Interviewer: An asparagine sits among leucines on a helix of our target, a transglutaminase domain-containing protein from the DPANN group. The binder is a nanobody, numbered sequentially along its chain rather than by an antibody scheme.

The target sequence is: MEDKKLEEILPALNNLAKVLPECWGADTSSDPESWNMFNRCYGQCAVTALLVQDYCGGKIVNCTLEVPRWGEKGKSVSYYFNKIGNLEIDLTKHQFPEDTEVPKGVDKKKDFPTTRDYVLFYEPTAKRYELLKERVEKELAKL

The starting nanobody is: QVQLVESGGGLVQPGRSLRLSCAASGYTISNDLVAWYRQAPGKQRELVASILSGGITFYADSVKGRFTISRDNGKNTVYLQMNSLKPEDTAVYYCNVVDIDYWGQGTQVTVSS

Co-folded model of the target and the binder:
């Protein structure tokens, strides 16, 4: 993958960043009960990574994340984001404390051809993704 | 009368810190994609860090964990905090406001014993 791809995708990434806060909701979150307007990207990592791949290419990656002190009860978090060329792209990190360290992402395919296929196999995630996608398409058209 | 002024460069020893500023006037950059690039002698210009609408940030692998990009909308300014500087960070650093494709003149950073 080429190290320069970020410059080519920056406008698309910025457009996503502009519209996503208005598109994320409890109904697109993996944890609707904890979602709120002050942490709009909470529980949105998988569905957001799917959309970033749709508009920007690259692949979806996963890590096990340790969240400092906040919202954590001694458990690791499975976290999805994107890799485009050599760059890691993460539009949902701000759901966590600012000092959160995100380890390098790797494939999480299980028995599927791609991480995308694995993520979409879980029907609740696929349904949340389609809802978010519809909202994002509508908001991007307004730009 | 748009102006984009980079500042904060200088000569420092390895391991020290510098904070670069990119101040805009005549144009509000609060919702803009702003990126820091650098260019070392004889090398191609490379993306270092960017900050998107909503405060979301991206970093090149070579600076991740050491550099922090941030925005102060009250001052219409984007910053690059550069910690644990290495000789390899020596370059002219440029601020780019992507939405208007405007570049500053650059500020020299030199990390040397």
């Amino acid at each position: 993958m080429e190290d320069k791809k970020l410059e080519e995708i920056l406008p698309a990434l910025n457009n996503l960043a502009k519209v996503l806060p208005e598109c994320w909701g409890a109904d697109t979150s993996s944890d609707p009960e904890s979602w709120n307007m002050f942490n709009r990207c909470y529980g949105q990592c998988a569905v957001t990574a799917l959309l970033v791949q749709d508009y920007c290419g690259g692949k979806i990656v996963n890590c096990t994340l340790e969240v400092p002190r906040w919202g954590e009860k001694g458990k690791s978090v499975s976290y999805y984001f994107n890799k485009i060329g050599n760059l890691e792209i993460d539009l949902t990190k701000h759901q966590f404390p600012e000092d959160t360290e995100v380890p390098k992402g790797v494939d999480k395919k299980k028995d599927f051809p791609t991480t995308r296929d694995y993520v979409l196999f879980y029907e609740p995630t696929a349904k949340r993704y389609e809802l978010l996608k519809e909202r994002v398409e509508k908001e991007l058209a307004k730009l | 009368q748009v102006q984009l002024v980079e500042s904060g460069g200088g000569l420092v020893q390895p391991g020290r810190s510098l904070r670069l500023s990119c101040a805009a006037s005549g144009y509000t950059i609060s919702n803009d994609l702003v990126a820091w690039y650098r260019q070392a002698p004889g090398k191609q210009r490379e993306l270092v860090a960017s900050i998107l609408s909503g405060g979301i940030t991206f970093y090149a692998d070579s600076v991740k964990g050491r550099f922090t990009i941030s925005r102060d909308n009250g001052k219409n300014t984007v910053y690059l905090q550069m910690n644990s500087l290495k000789p390899e960070d020596t370059a002219v650093y440029y601020c780019n406001v992507v939405d208007i494709d405007y570049w500053g003149q650059g500020t020299q950073v030199t990390v040397s014993s």

What kind of evidence do we have?

Designer: Every structure and every change in binding is a prediction, with nothing measured. Each variant is compared with the parent sequence, meaning the best design up to that point.

Interviewer: What does Leu33Ile/Phe58Tyr do to the nanobody?

Designer: It ranks worse. Binder position 33 in CDR1 gets a side chain that branches closer to the backbone, and position 58 in CDR2 gains a hydroxyl. Neither the starting design nor this variant docks reliably, so there are no contacts to compare.

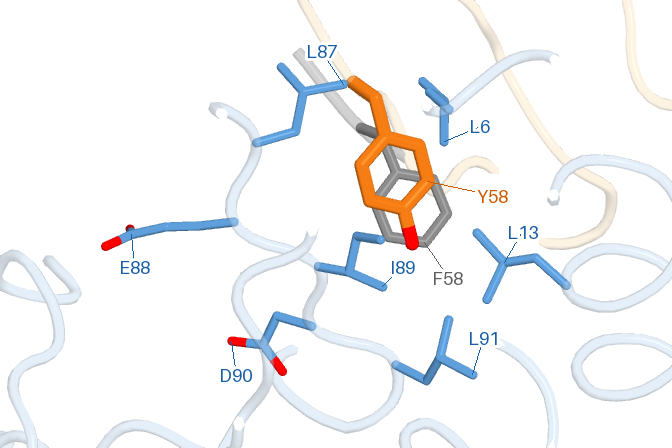
Phe58Tyr is shown near target Leu13, Leu87 and Ile89, with the old side chain gray, the new one orange and target residues blue. In every panel, a dashed line is a polar contact in that particular model; some don't hold up in repeat predictions, and the text doesn't count them.

Interviewer: And Thr57Ile/Asp99Leu?

Designer: That is a poorer predicted binder. Polar side chains in CDR2 and CDR3 become hydrophobic, and a negative charge disappears. The placement stays uncertain, and the two edits cannot be judged separately.

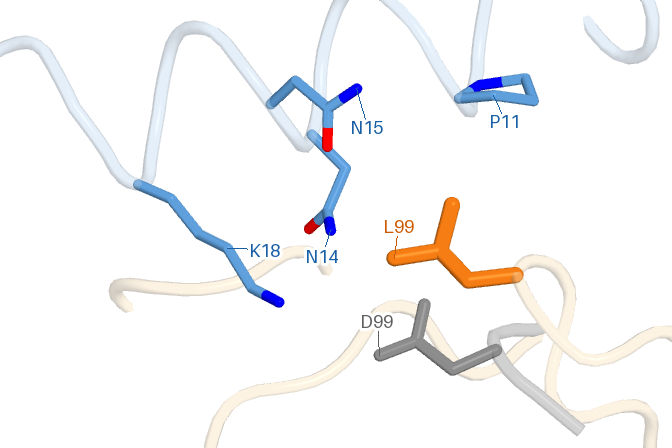
Asp99Leu is shown with target Pro11, Asn14, Asn15 and Lys18.

Interviewer: What about Asp99Gln by itself?

Designer: It also ranks worse. Glutamine keeps this CDR3 position polar, but it is longer and neutral. Aspartate's charge or short reach may be useful, though without a dependable model of the complex I cannot name a partner for it.

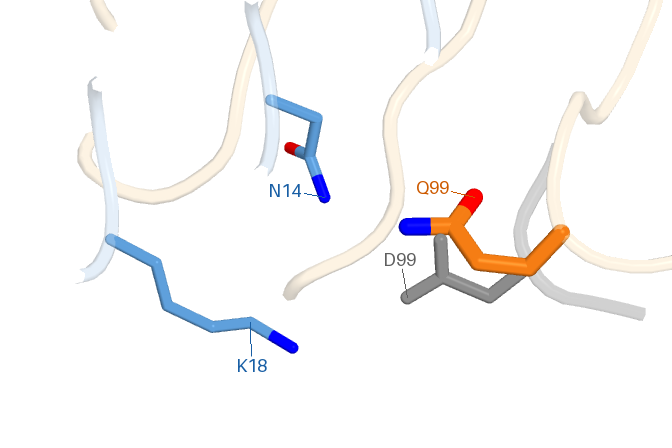
Asp99Gln is shown beside target Asn14 and Lys18.

Interviewer: How does Ile56Arg fare in CDR2?

Designer: Predicted binding is poorer. A compact hydrophobic side chain gives way to a long, positively charged one. The nanobody still has no well-defined position, so contacts offer no explanation.

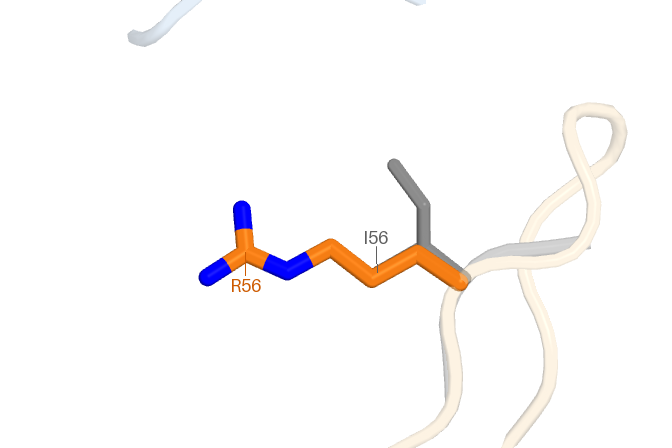
Ile56Arg is shown with the old binder laid onto the new pose and no target residue near enough to draw.

Interviewer: Suppose we take Leu33Phe/Tyr59Glu.

Designer: The pair ranks worse. CDR1 gains an aromatic ring, while CDR2 trades one for an acid. Either edit could be responsible, and the docking remains too uncertain to tell.

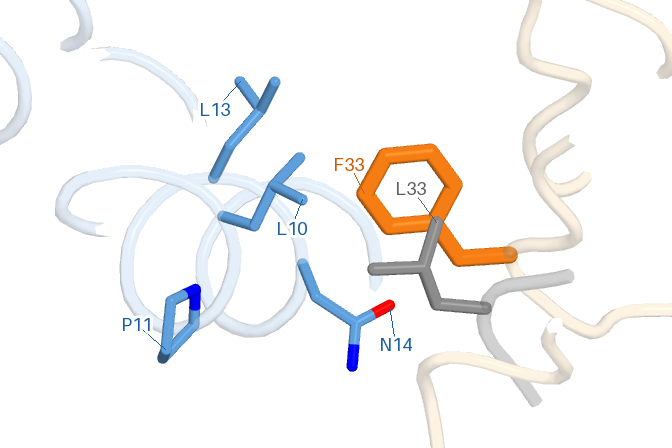
Leu33Phe is shown with target Leu10, Pro11, Leu13 and Asn14.

Interviewer: What happens with Ser53Thr?

Designer: It ranks about level with the parent sequence. Threonine keeps the hydroxyl at this CDR2 position and adds a methyl group. That seems tolerated, but it does not settle the pose, and serine stays.

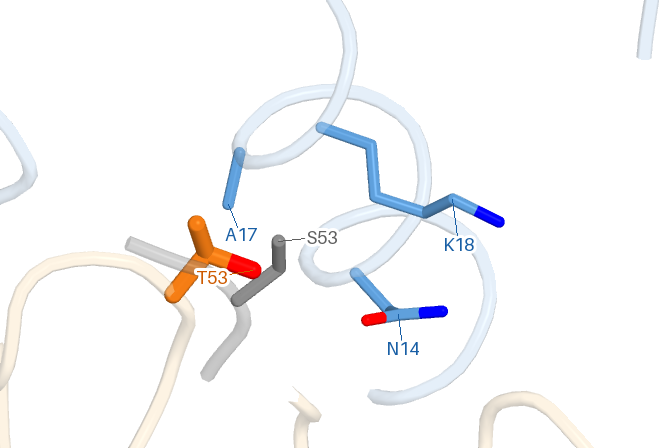
Ser53Thr is shown near target Asn14, Ala17 and Lys18.

Interviewer: And Phe58Trp?

Designer: This variant is a poorer predicted binder. Both substitutions at binder position 58 so far enlarge the side chain, so space may be limited there. That is tentative, since neither complex is modelled with confidence.

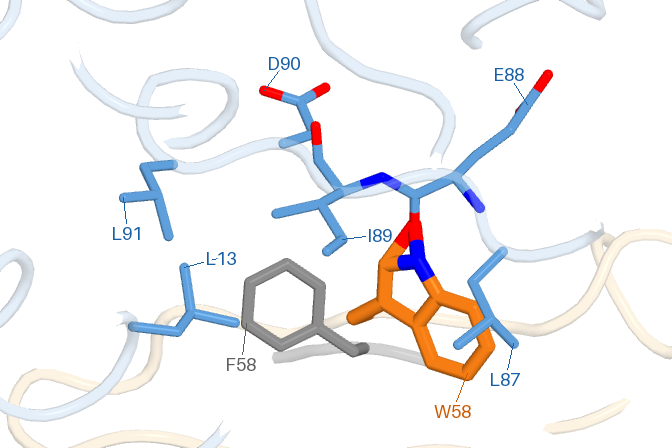
Phe58Trp is shown with target Leu13 and the stretch from Leu87 to Leu91.

Interviewer: What does Ile100Gly do in CDR3?

Designer: It ranks better and becomes the parent sequence. The nanobody now takes a defined position on the target, yet Gly100 makes no lasting contact. Removing the branched side chain may relieve an obstruction or let the loop bend differently, but the contacts do not show why it helps.

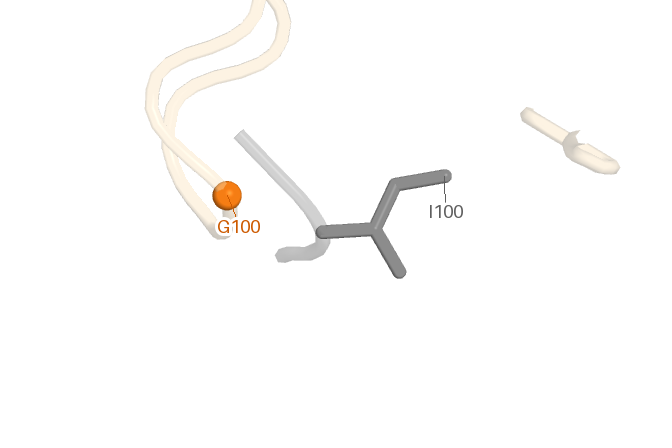
Ile100Gly is shown with no target residue close enough to draw.

Interviewer: On that background, how is Ser53Arg?

Designer: It ranks far worse. In the parent sequence, binder Ser53 hydrogen-bonds to Asn14, that helix asparagine on the target, through both backbone and side chain. With arginine, the defined pose is lost. Target Lys18 lies one helical turn along, so repulsion between positive charges is a plausible cause.

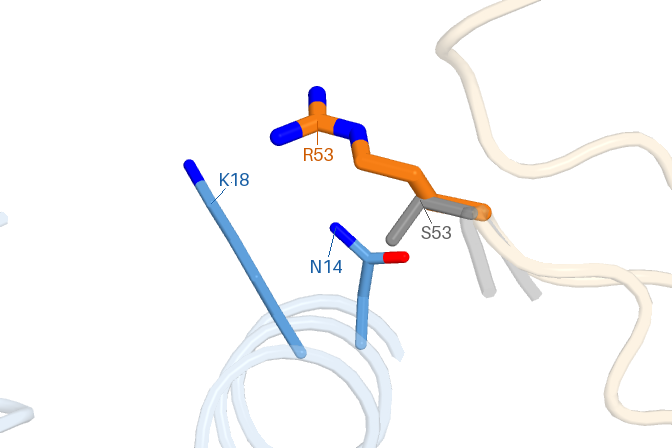
Ser53Arg is shown beside target Asn14 and Lys18.

Interviewer: What about Ser53Trp?

Designer: The ranking is essentially unchanged, so serine remains. Trp53 keeps the backbone hydrogen bond to target Asn14, gives up the other, and rests against target Ala17 and Lys18. Binder Leu47 also reaches target Leu10. The added packing may roughly repay the lost bond, and bulk alone seems an unlikely explanation for the arginine result.

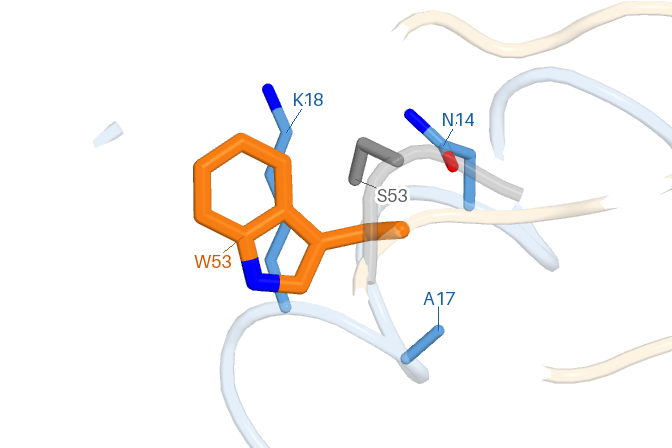
Ser53Trp is shown with target Asn14, Ala17 and Lys18.

Interviewer: How does Leu33Lys compare?

Designer: It is a much poorer predicted binder. Binder Leu33 lies against target Leu10 and Asn14, and with lysine there the complex is no longer placed reliably. Covering a leucine with a charged group is probably costly, because the charge loses water without gaining a partner.

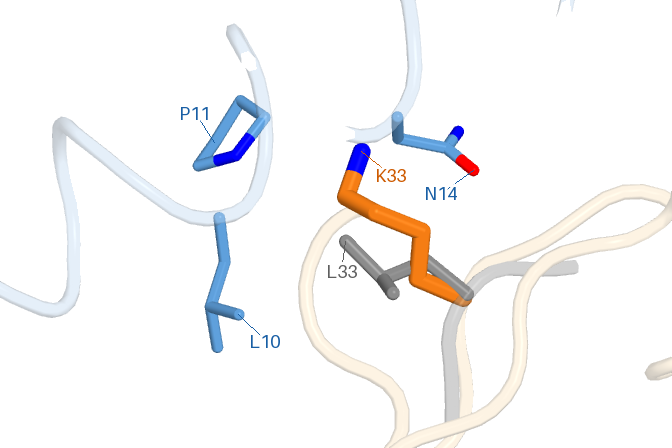
Leu33Lys is shown with target Leu10, Pro11 and Asn14, the variant laid onto the earlier design's pose.

Interviewer: And Phe58Ile?

Designer: It ranks far better and is carried forward. Binder Phe58 touches target Leu10 and Leu13 on the helix and Ile89 on a strand, whereas Ile58 sits against the strand alone, at Leu87 and Ile89. Binder Leu33 picks up target Pro11, and binder Leu47 meets Leu10.

There are losses too. Binder Leu52 leaves target Asn14, binder Ser53 drops its side-chain bond to that residue, and binder Ile56 leaves target His94. I infer that the smaller side chain lets the surfaces seat better, which fits the earlier results with larger rings.

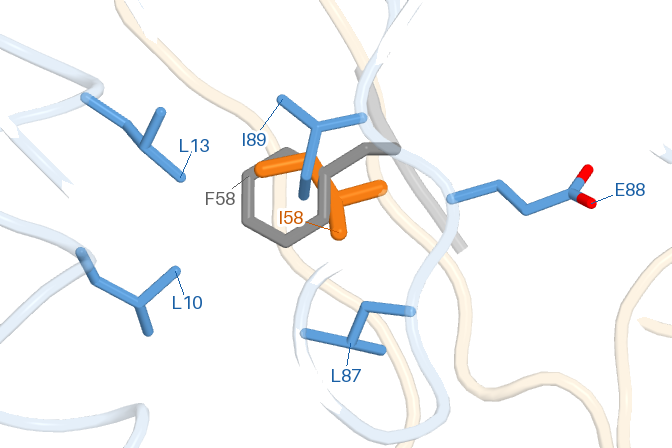
Phe58Ile is shown among target Leu10, Leu13, Leu87, Glu88 and Ile89.

Interviewer: What comes of Ser30Gly/Ser53Trp?

Designer: Together they make a better predicted binder, and both enter the parent sequence. Binder position 30 in CDR1 has no persistent contact before or after. Position 53 keeps its backbone bond to target Asn14 and its contact with Lys18, while the ring adds Ala17. This comparison alone cannot divide the credit.

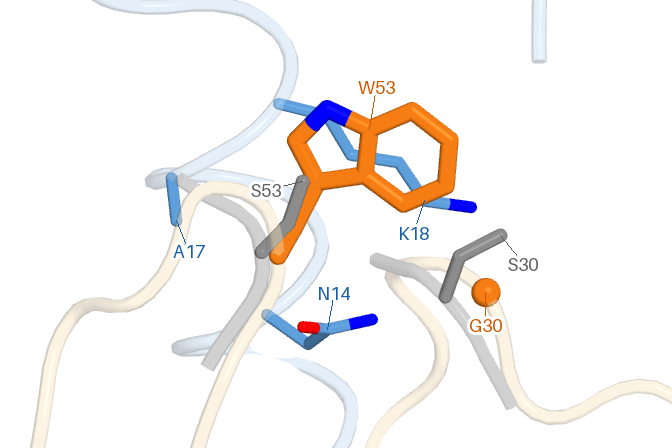
The Ser30Gly/Ser53Trp variant is shown in close-up with target Asn14, Ala17 and Lys18.

Interviewer: Then what does Trp53Ser do, with Gly30 retained?

Designer: It ranks worse, so tryptophan stays. Serine preserves the contacts with target Asn14 and Lys18 but loses Ala17. The ring therefore contributes here, probably by covering the small alanine and the lysine's hydrocarbon stem. It may make little difference in the earlier background because serine there has a second hydrogen bond to give up.

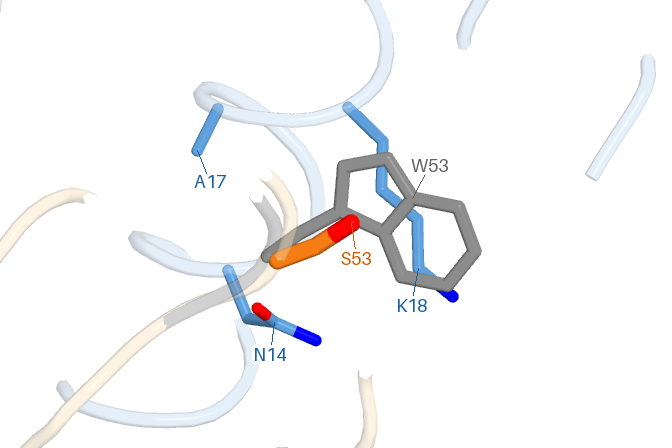
Trp53Ser is shown beside target Asn14, Ala17 and Lys18.

Interviewer: And Trp53Ser/Ile58Tyr?

Designer: That ranks far worse, and the pose shifts. Binder Ser53 holds the same target partners as tryptophan, but Tyr58 leaves target Leu87 and touches Leu6, Leu13 and Ile89. Binder Leu52 gains target Asn14, while binder Leu47 loses Leu10 and Leu87, and binder Asp61 loses its salt bridge to target Lys83.

The drop exceeds that for Trp53Ser alone, which implicates tyrosine. Its ring seems to pry the nanobody's framework away from the target.

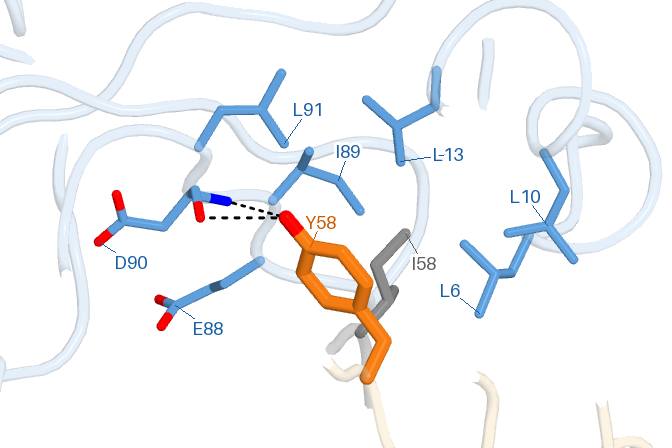
Ile58Tyr is shown with target residues including Leu6, Leu10, Leu13 and Ile89.

Interviewer: How about Thr57Pro?

Designer: Predicted binding is better, and this becomes the parent sequence. Binder Thr57 has no stable contact, and Pro57 only grazes target Asp90. The gains lie nearby, where binder Tyr59 forms a backbone-to-backbone hydrogen bond with target Glu88. Binder Lys64 also lies against Glu88 and bonds to the backbone of target Val102, although binder Ile58 lets go of Leu87. Proline restricts the backbone and may hold this segment in register with the target strand.

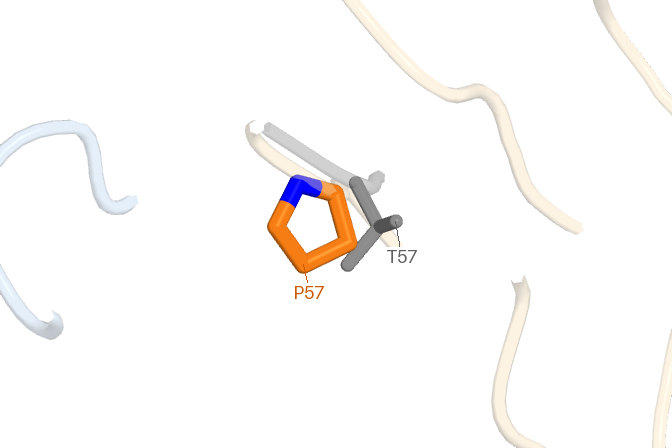
Thr57Pro is shown with no target residue near enough to draw.

Interviewer: What does Ser50Glu/Leu52Arg do?

Designer: It ranks far worse, leaving the parent sequence as it is. In CDR2, Ser50 just brushes target Leu10, and Leu52 covers target Leu13 and Ala17. With both edits, the docking becomes uncertain. Putting charges against this hydrophobic helix face is the likely cost, though neither edit is isolated.

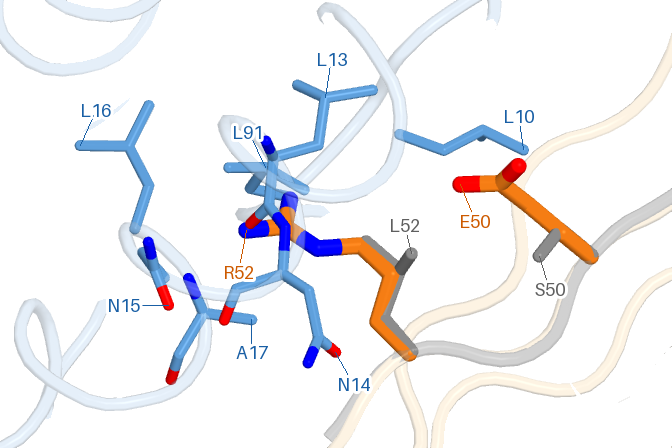
Ser50Glu/Leu52Arg is shown near target Leu10, Leu13 and Ala17, the variant laid onto the earlier design's pose.

Interviewer: Which design comes out best overall?

Designer: The one carrying Ser30Gly/Ser53Trp/Thr57Pro/Phe58Ile/Ile100Gly. It ranks far better than the start, and its interface is predicted with confidence.

Its sequence is: QVQLVESGGGLVQPGRSLRLSCAASGYTIGNDLVAWYRQAPGKQRELVASILWGGIPIYADSVKGRFTISRDNGKNTVYLQMNSLKPEDTAVYYCNVVDGDYWGQGTQVTVSS

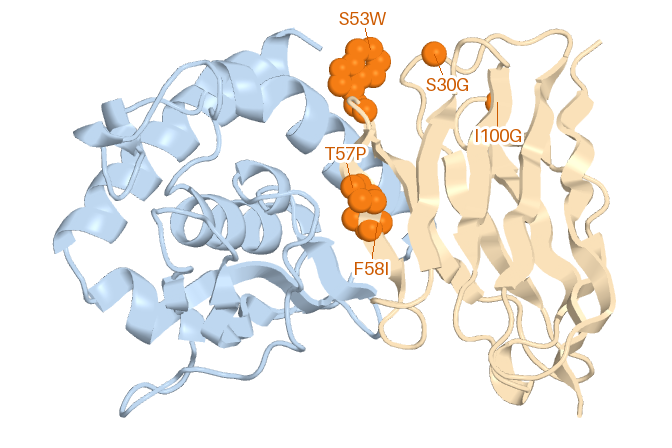
The whole final complex is shown with the target pale blue, the binder pale orange and side chains that differ from the start as orange spheres.

Interviewer: So what does this target want from a binder?

Designer: The predictions favor hydrophobic cover for its helical face. Binder Leu33 meets target Leu10 and Asn14, binder Leu52 meets Leu13 and Ala17, and framework Tyr37 and Leu47 meet Leu6, with Leu47 also spanning Leu10 and Leu87. Binder position 53 gives a backbone hydrogen bond to target Asn14 and, in this background, does best with tryptophan over Ala17 and Lys18.

Along the target strand, they favor a compact aliphatic residue at binder position 58 against Ile89, with proline before it and Tyr59 pairing its backbone with Glu88. Binder Ile56 supplies hydrophobic contact with target Leu91 and His94. Charges find partners in the framework, where Asp61 forms a salt bridge to target Lys83 and a backbone bond to Asn86, and Lys64 forms a salt bridge to target Glu88. Glycine is preferred to isoleucine at binder position 100, apparently indirectly.

The predictions argue against aromatic rings at binder position 58, positive charge at 33, 53 or 56, and the charged pair at 50 and 52.